A binder for this site on a bacteriophage protein faces a mixed chemical problem. The surface combines strands with loops, and it sets acidic side chains close to aromatic and aliphatic ones. Covering the oily groups is generally favorable, but any polar group stripped of its water needs a new partner.

Target sequence: MPSLQAYTYRMPAGFAGDLQRAEVATVETQQIDSSAPPTAFGVAVKLVSGKVQPINSGSDTAAAVYGVNLRAYPIQTNGSDPLGTSTPPVAGLTDILKRGYVNVQLNGATAAAKGGTVYVRVANASAGKPIGGFEAAADGANTVAMPASWYFTGPADAYSITEIAINI

The starting binder, a helical miniprotein of 78 residues: HHYYDYYVKRIIRKAKFALENMGEEEFKDFVRNMVNYLAGNREFLRYLLEVIEAKEYKDEKERRMYNFMKEKIREKLQ

Predicted structure:
Amino acid sequence: MPSLQAYTYRMPAGFAGDLQRAEVATVETQQIDSSAPPTAFGVAVKLVSGKVQPINSGSDTAAAVYGVNLRAYPIQTNGSDPLGTSTPPVAGLTDILKRGYVNVQLNGATAAAKGGTVYVRVANASAGKPIGGFEAAADGANTVAMPASWYFTGPADAYSITEIAINI
Amino acid sequence: HHYYDYYVKRIIRKAKFALENMGEEEFKDFVRNMVNYLAGNREFLRYLLEVIEAKEYKDEKERRMYNFMKEKIREKLQ
């Protein structure tokens, strides 16, 4: 038995883009903009000419955030991919969470805390801080603060997965 | 299983959207991709099949849609 199990070790939360508390979710089907598709599940997205792109520009504001893109099916892979490694399709349809709870990957080292402000990165991507991802602290013009109806519901797990509420 | 019902509703909505707004080949691609993503979740595939088998068809287009979906799910479950 390994002796490294720590008192503070937490159960994994799941994968980015996993819908939580489905009973209270508002979800929309939208077409993907194949010229600029999301490259990860569980990121902030916008509509451009009626199609989905990820947040991808330093001029994107909190108001541009249409929602968060979701994994389409219950947690499973296609039998040939490791669990949780699938990426969004580059074309076709996606589901967008407009109101509810979703797992996302937390950017950076600043800890998320229950009730904390959700920031979306819009510029200056770096390792562990992709554009369109979520952060627990402001980073000047590189992030935008979401309204108070967006908040972290608790800390991230050991894999940096955390739940956020959106428009609650 | 209310968790599963929510995913079933999302699947049906997307299938209808594809068939009505994108075309027959896009609909078939959606169904094929769906069963591939669900290949490791036989419990959900069986649940989805049961729900679709109980559906009433409002017209021939829906009948063909549900029949194609059932066919691909059954193939994956064999």

All structures and outcomes here are computed rather than measured, with each change judged from a predicted interface.

## Variant 1: positions 38 and 44

The starting design is the first running best. Its Leu38, on helix 2, rests against target Tyr73, and its Phe44, on helix 3, against target Pro74. Would phenylalanine in place of Leu38 and tyrosine in place of Phe44 improve predicted binding?

Result: No, a large setback is predicted, and both substitutions are dropped. The variant cannot be placed reliably on the target, so its contacts are unknown. Both side chains grow and may crowd the target loop, but their effects cannot be separated.

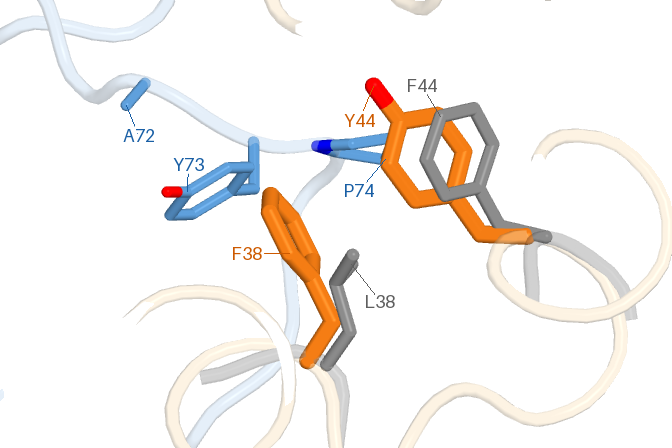
Phenylalanine in place of Leu38 and tyrosine in place of Phe44, overlaid on the earlier pose, with old side chains gray, new ones orange, and target Ala72, Tyr73 and Pro74 blue. Here and below, any dashes link polar atoms that lie close in one sampled model; the text counts only contacts that most of the models share.

## Variant 2: positions 6 and 18

On binder helix 1, Tyr6 lies against target Leu19, Ala22 and Val27, while Ala18 grazes target Leu93. Are asparagine in place of Tyr6 and histidine in place of Ala18 expected to increase affinity?

Result: Yes, an increase is expected, and this becomes the running best. Asn6 only brushes target Leu19 and Ala22, while His18 settles against target Leu93. Binder Tyr7 gains a hydrogen bond to target Asp18 and contact with target Arg71, and binder Tyr37 reaches target Pro89. Removing the ring at position 6 may let the helix seat better, though this pair alone cannot assign the credit.

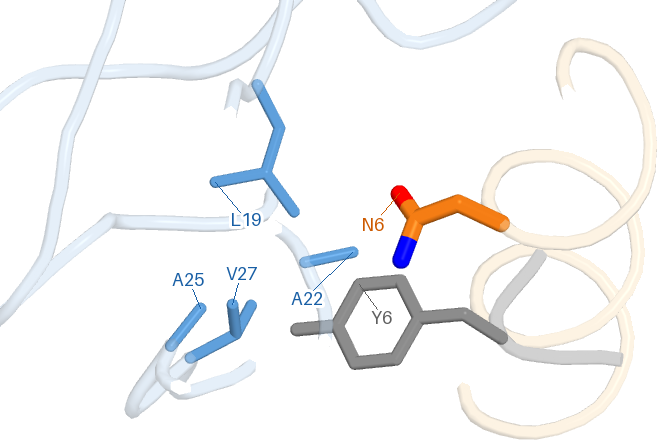
Asparagine in place of Tyr6, beside target Leu19, Ala22, Ala25 and Val27.

## Variant 3: positions 33 and 38

On binder helix 2, Asn33 has no lasting contact with the target, and Leu38 touches target Tyr73. With glutamate in place of Asn33 and asparagine in place of Leu38, does the binder lose or gain predicted affinity?

Result: Neither a clear gain nor a loss is predicted, so the running best stands. Glu33 finds no steady partner here, and Asn38 still meets target Tyr73. That contact apparently does not require a hydrophobic side chain.

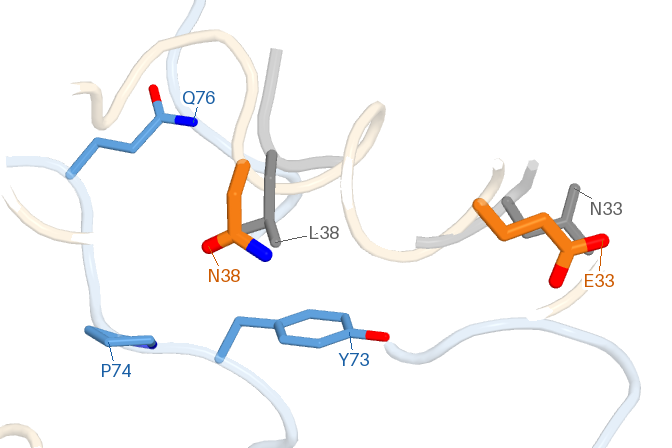
Asparagine in place of Leu38 and glutamate in place of Asn33, with target Tyr73, Pro74 and Gln76.

## Variant 4: positions 38 and 73

Binder Leu38 leans on target Tyr73, whereas the binder's own Ile73, on helix 4, makes no consistent target contact. Is modelled binding impaired by asparagine in place of Leu38 and leucine in place of Ile73?

Result: No, predicted binding is roughly preserved, and the running best is unchanged. Asn38 again touches target Tyr73, and binder Leu73 stays out of the interface. Binder Asn6 rests more fully on target Leu19, while binder Tyr37 loses target Pro89. Position 38 again seems to accept a polar residue of about leucine's size.

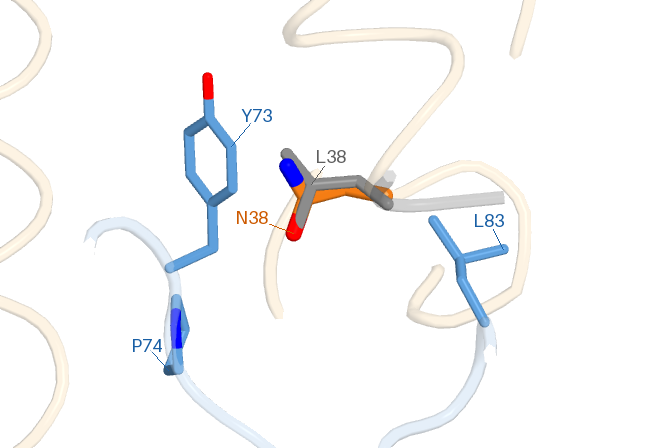
Asparagine in place of Leu38, near target Tyr73, Pro74 and Leu83.

## Variant 5: positions 7 and 18

Binder Tyr7 hydrogen-bonds to target Asp18 and lies along the target loop from Arg71 to Pro74. Binder His18 touches target Leu93. Would swapping the running best for a variant with histidine in place of Tyr7 and phenylalanine in place of His18 improve predicted binding?

Result: No, the prediction is a severe setback, and neither substitution is kept. No dependable bound arrangement emerges. Histidine is shorter than tyrosine and may be unable to cover the loop while reaching the aspartate, although Phe18 could also contribute.

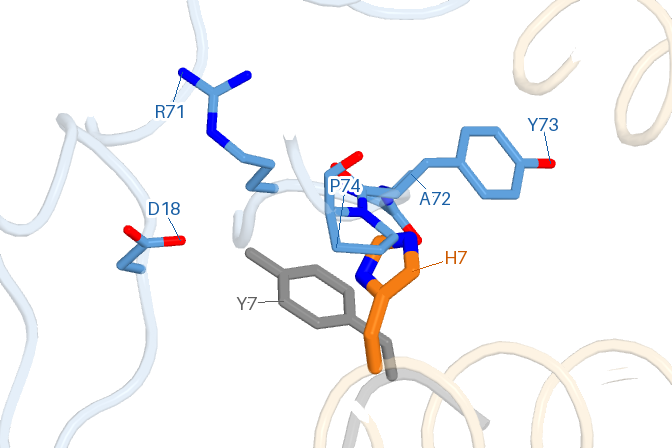
Histidine in place of Tyr7, overlaid on the earlier pose, with target Asp18 and Arg71 through Pro74.

## Variant 6: positions 4 and 10

On binder helix 1, Tyr4 contacts target Pro74. Binder Arg10 forms a salt bridge with target Asp95, hydrogen-bonds to the backbone of target Arg71 and lies against target Leu70. Are leucine in place of Tyr4 and tyrosine in place of Arg10 expected to increase affinity?

Result: No; a large decrease is expected, and the variant is set aside. Its position on the target is too uncertain to read contacts from. Tyrosine lacks arginine's positive charge, so loss of the salt bridge is a plausible cause, but the substitution at position 4 may matter too.

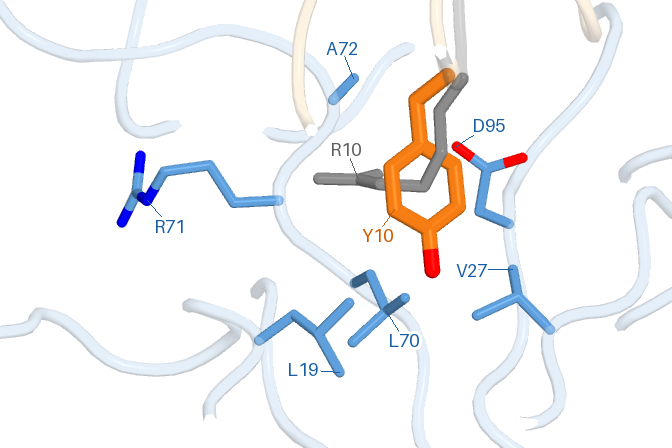
Tyrosine in place of Arg10, overlaid on the earlier pose, with target residues including Leu70, Arg71 and Asp95.

## Variant 7: positions 14 and 43

Binder Lys14, a helical turn beyond Arg10, also forms a salt bridge with target Asp95 and touches target Leu93. Binder Glu43, on helix 3, skims target Thr77. Do histidine in place of Lys14 and histidine in place of Glu43 bring a loss or a gain in predicted affinity?

Result: The variant loses much of its predicted affinity and is not kept. His14 contacts target Leu93, Thr94 and Asp95 and hydrogen-bonds to that aspartate, while His43 has no stable partner. Histidine is mostly uncharged at neutral pH, and its hydrogen bond may be a poor replacement for a salt bridge. An effect from position 43 is not excluded.

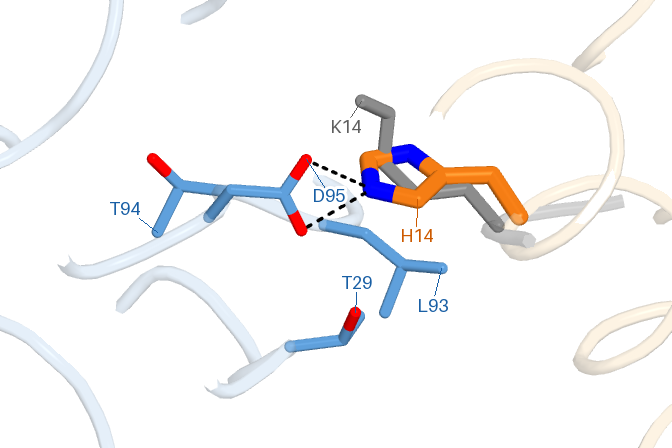
Histidine in place of Lys14, with target Thr29, Leu93, Thr94 and Asp95.

## Variant 8: positions 10 and 38

Binder Arg10 engages target Leu70, Arg71 and Asp95, and binder Leu38 adjoins target Tyr73. Is modelled binding impaired by glutamine in place of Arg10 and valine in place of Leu38?

Result: Yes, it is predicted to be badly impaired, so the running best stays. The modelled complex is unreliable. Glutamine can donate hydrogen bonds but is shorter than arginine and neutral, which again suggests a need for charge and reach. Valine, which suits helices less well than leucine, may add to the loss.

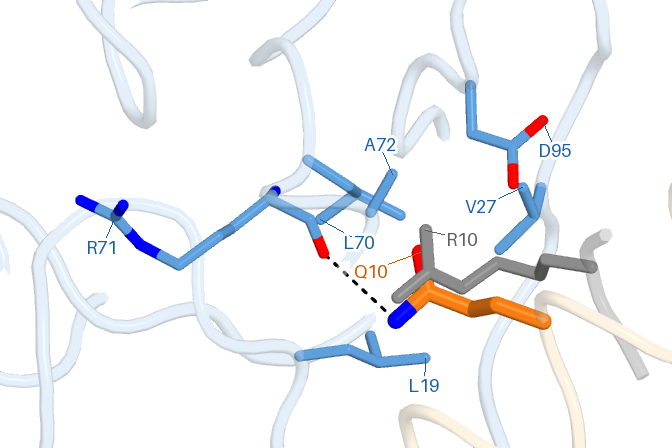
Glutamine in place of Arg10, with target residues including Leu70, Arg71 and Asp95.

## Variant 9: position 18

Binder His18, on helix 1, sits against target Leu93. Would serine in place of His18, with nothing else changed, improve predicted binding over the running best?

Result: Yes, an improvement is predicted, and Ser18 joins Asn6 in the running best. Serine makes only glancing contact with target Leu93, but binder Tyr3, at the other end of the helix, gains a hydrogen bond to target Asp18. The smaller side chain may allow a favorable shift of the helix.

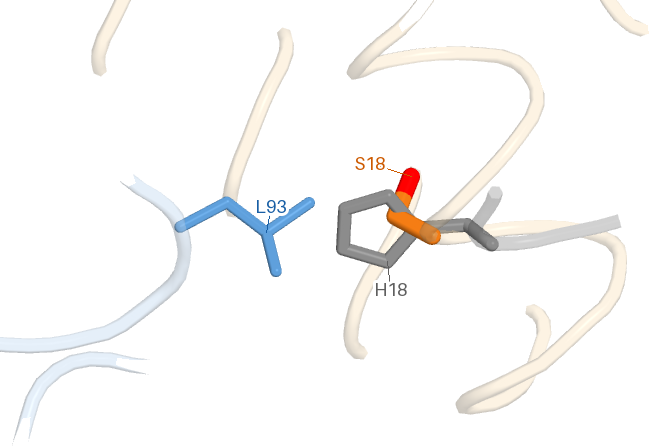
Serine in place of His18, next to target Leu93.

## Variant 10: position 6

Binder Asn6 now rests on target Leu19 and Ala22. Is tyrosine in place of Asn6, which restores the starting residue, expected to increase affinity?

Result: No; a steep decrease is expected, and Asn6 stays. Tyr6 contacts only target Ala22. Binder Lys14 gains contact with target Thr29, but binder Tyr3 loses its hydrogen bond to target Asp18, binder Tyr7 its contact with target Arg71, and binder Arg13 its hydrogen bond to the backbone of target Val27. The bulky ring probably displaces its neighbors, which supports a role for Asn6 in variant 2.

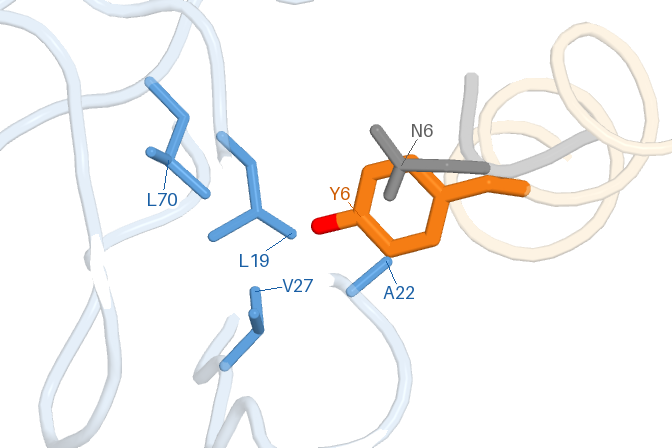
Tyrosine in place of Asn6, with target Leu19, Ala22, Val27 and Leu70.

## Variant 11: position 14

Binder Lys14 runs alongside target Leu93 and pairs its charge with target Asp95. With phenylalanine in place of Lys14, is predicted affinity lost or gained?

Result: Predicted affinity falls sharply, and lysine is retained. No trustworthy binding pose is found. Phenylalanine could suit a neighboring leucine, but it offers a carboxylate neither charge nor a conventional hydrogen bond. Together with variant 7, this single substitution suggests that position 14 needs a positive charge.

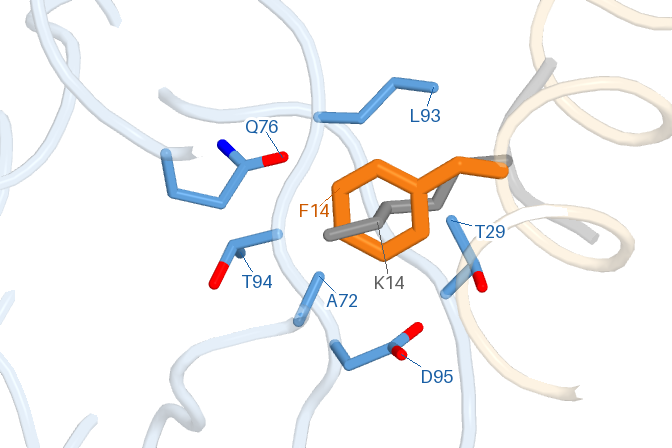
Phenylalanine in place of Lys14, with target residues including Thr29, Leu93 and Asp95.

## Variant 12: positions 41 and 44

Asn41, in a binder loop, hydrogen-bonds to the backbone of target Pro74, and binder Phe44 presses against the same proline. Is modelled binding impaired by isoleucine in place of Asn41 and methionine in place of Phe44?

Result: Yes, strong impairment is predicted, and both are discarded. The new residues still touch target Pro74, but isoleucine's side chain cannot make the hydrogen bond. Binder Tyr3 also loses its bond to target Asp18, and binder Tyr37 its contact with target Pro89. The missing amide, the missing aromatic ring or both may be responsible.

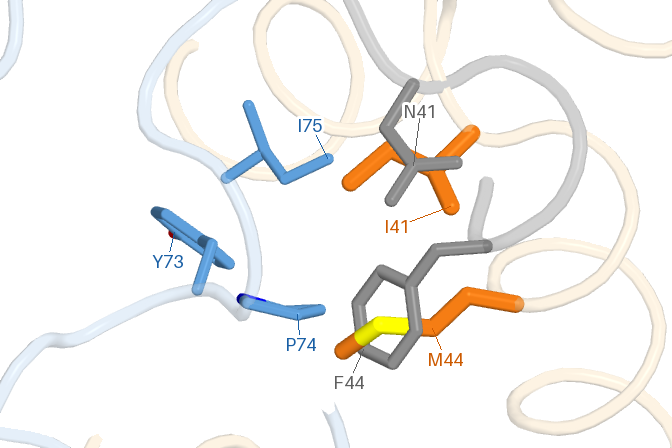
Isoleucine in place of Asn41 and methionine in place of Phe44, with target Tyr73, Pro74 and Ile75.

## Variant 13: positions 27 and 37

On binder helix 2, Phe27 has no persistent target contact, while Tyr37 touches target Tyr73 and Pro89 and hydrogen-bonds to the backbone of target Thr87. Would leucine in place of Phe27 and glutamate in place of Tyr37 improve predicted binding?

Result: No, the predicted change is lateral, and the running best remains. Leu27 also lacks a steady partner, and Glu37 keeps only target Tyr73. Binder Tyr3 loses its bond to target Asp18, and binder Met22 its contact with target Gln31. The contacts do not explain why these losses cost so little.

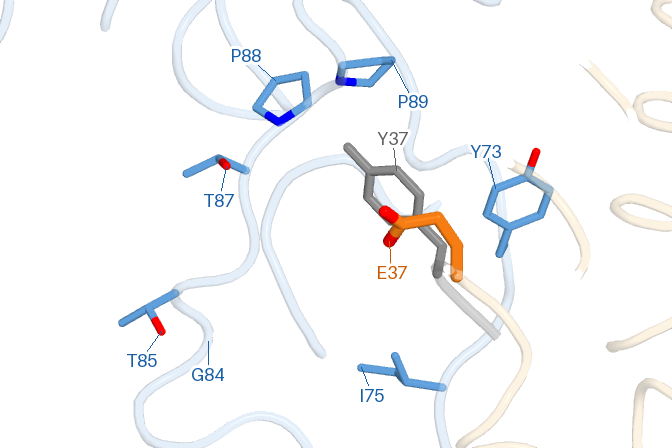
Glutamate in place of Tyr37, with target residues including Tyr73, Thr87 and Pro89.

## Variant 14: positions 17 and 33

Binder Phe17, on helix 1, covers target Thr29 and Leu93, while binder Asn33 has no regular partner on the target. Are tyrosine in place of Phe17 and glutamate in place of Asn33 expected to increase affinity?

Result: Yes, an increase is expected, and both enter the running best. Tyr17 keeps the same contacts. Glu33 now hydrogen-bonds to target Tyr73 and lies against both it and target Pro89. These contacts could explain the gain, but neither substitution is tested alone. Glu33 found no partner in variant 3, so its role seems to depend on the surrounding sequence.

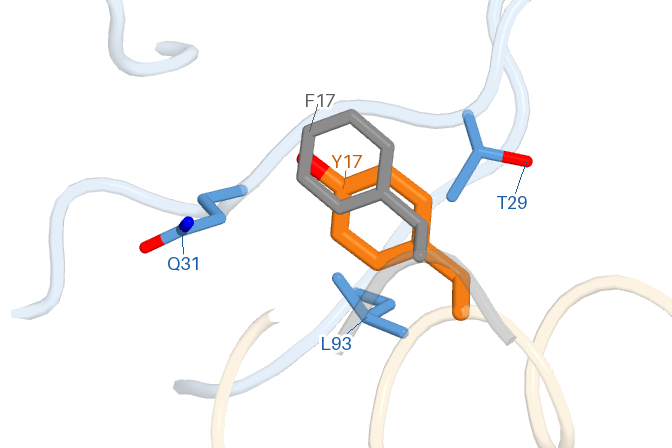
Tyrosine in place of Phe17, with target Thr29, Gln31 and Leu93.

## Variant 15: positions 6 and 37

Binder Asn6 contacts target Ala22. Binder Tyr37 meets target Tyr73 and Pro89 and hydrogen-bonds to the backbone of target Thr87 and Pro88. With glycine in place of Asn6 and phenylalanine in place of Tyr37, does the variant lose or gain predicted affinity?

Result: It loses predicted affinity and is not adopted. Gly6 makes no lasting contact, and Phe37 keeps the ring contacts without the hydrogen bonds. The missing hydroxyl may matter, yet variant 13 gave up Tyr37 at little cost. Glycine, which tends to destabilize helices, is therefore also a plausible cause.

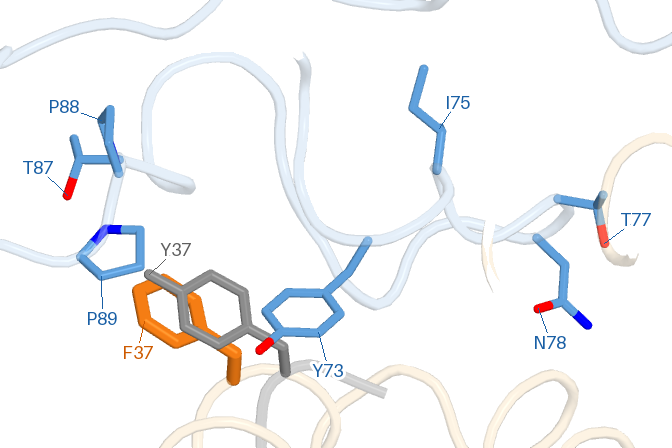
Phenylalanine in place of Tyr37, with target residues including Tyr73, Thr87, Pro88 and Pro89.

## What the predictions favor

The overall best is variant 14, with asparagine in place of Tyr6, tyrosine in place of Phe17, serine in place of Ala18 and glutamate in place of Asn33. Its interface is modelled with confidence, and it is predicted to bind far better than the starting design.

Final sequence: HHYYDNYVKRIIRKAKYSLENMGEEEFKDFVREMVNYLAGNREFLRYLLEVIEAKEYKDEKERRMYNFMKEKIREKLQ

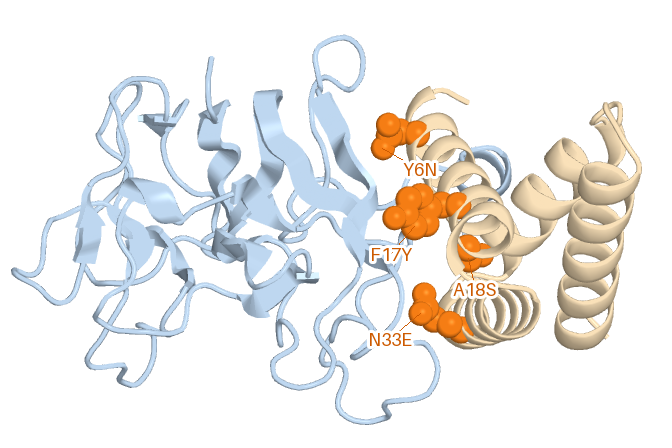
The whole final complex, with the target pale blue, the binder pale orange and side chains that differ from the start as orange spheres.

The predictions favor long, positive side chains around target Asp95, supplied by binder Arg10, Arg13 and Lys14. The evidence is most direct for Lys14, comes from paired substitutions for Arg10, and rests on contacts alone for Arg13. Around target Tyr73 and Pro74, the favored arrangement has aromatic binder residues at Tyr7 and Phe44 and hydrogen-bonding partners at Asn41 and Glu33, though none is isolated by a variant. A ring at binder position 17 covers target Thr29 and Leu93.

Binder positions 6 and 18 fare best with modest polar side chains, asparagine and serine, while glutamate at 37 and asparagine at 38 appear tolerated. The predictions argue against a bulky ring at position 6 and against removing the charge at 10 or 14. More tentatively, they disfavor glycine at 6 and replacing the binder's Tyr7, Asn41 or Phe44.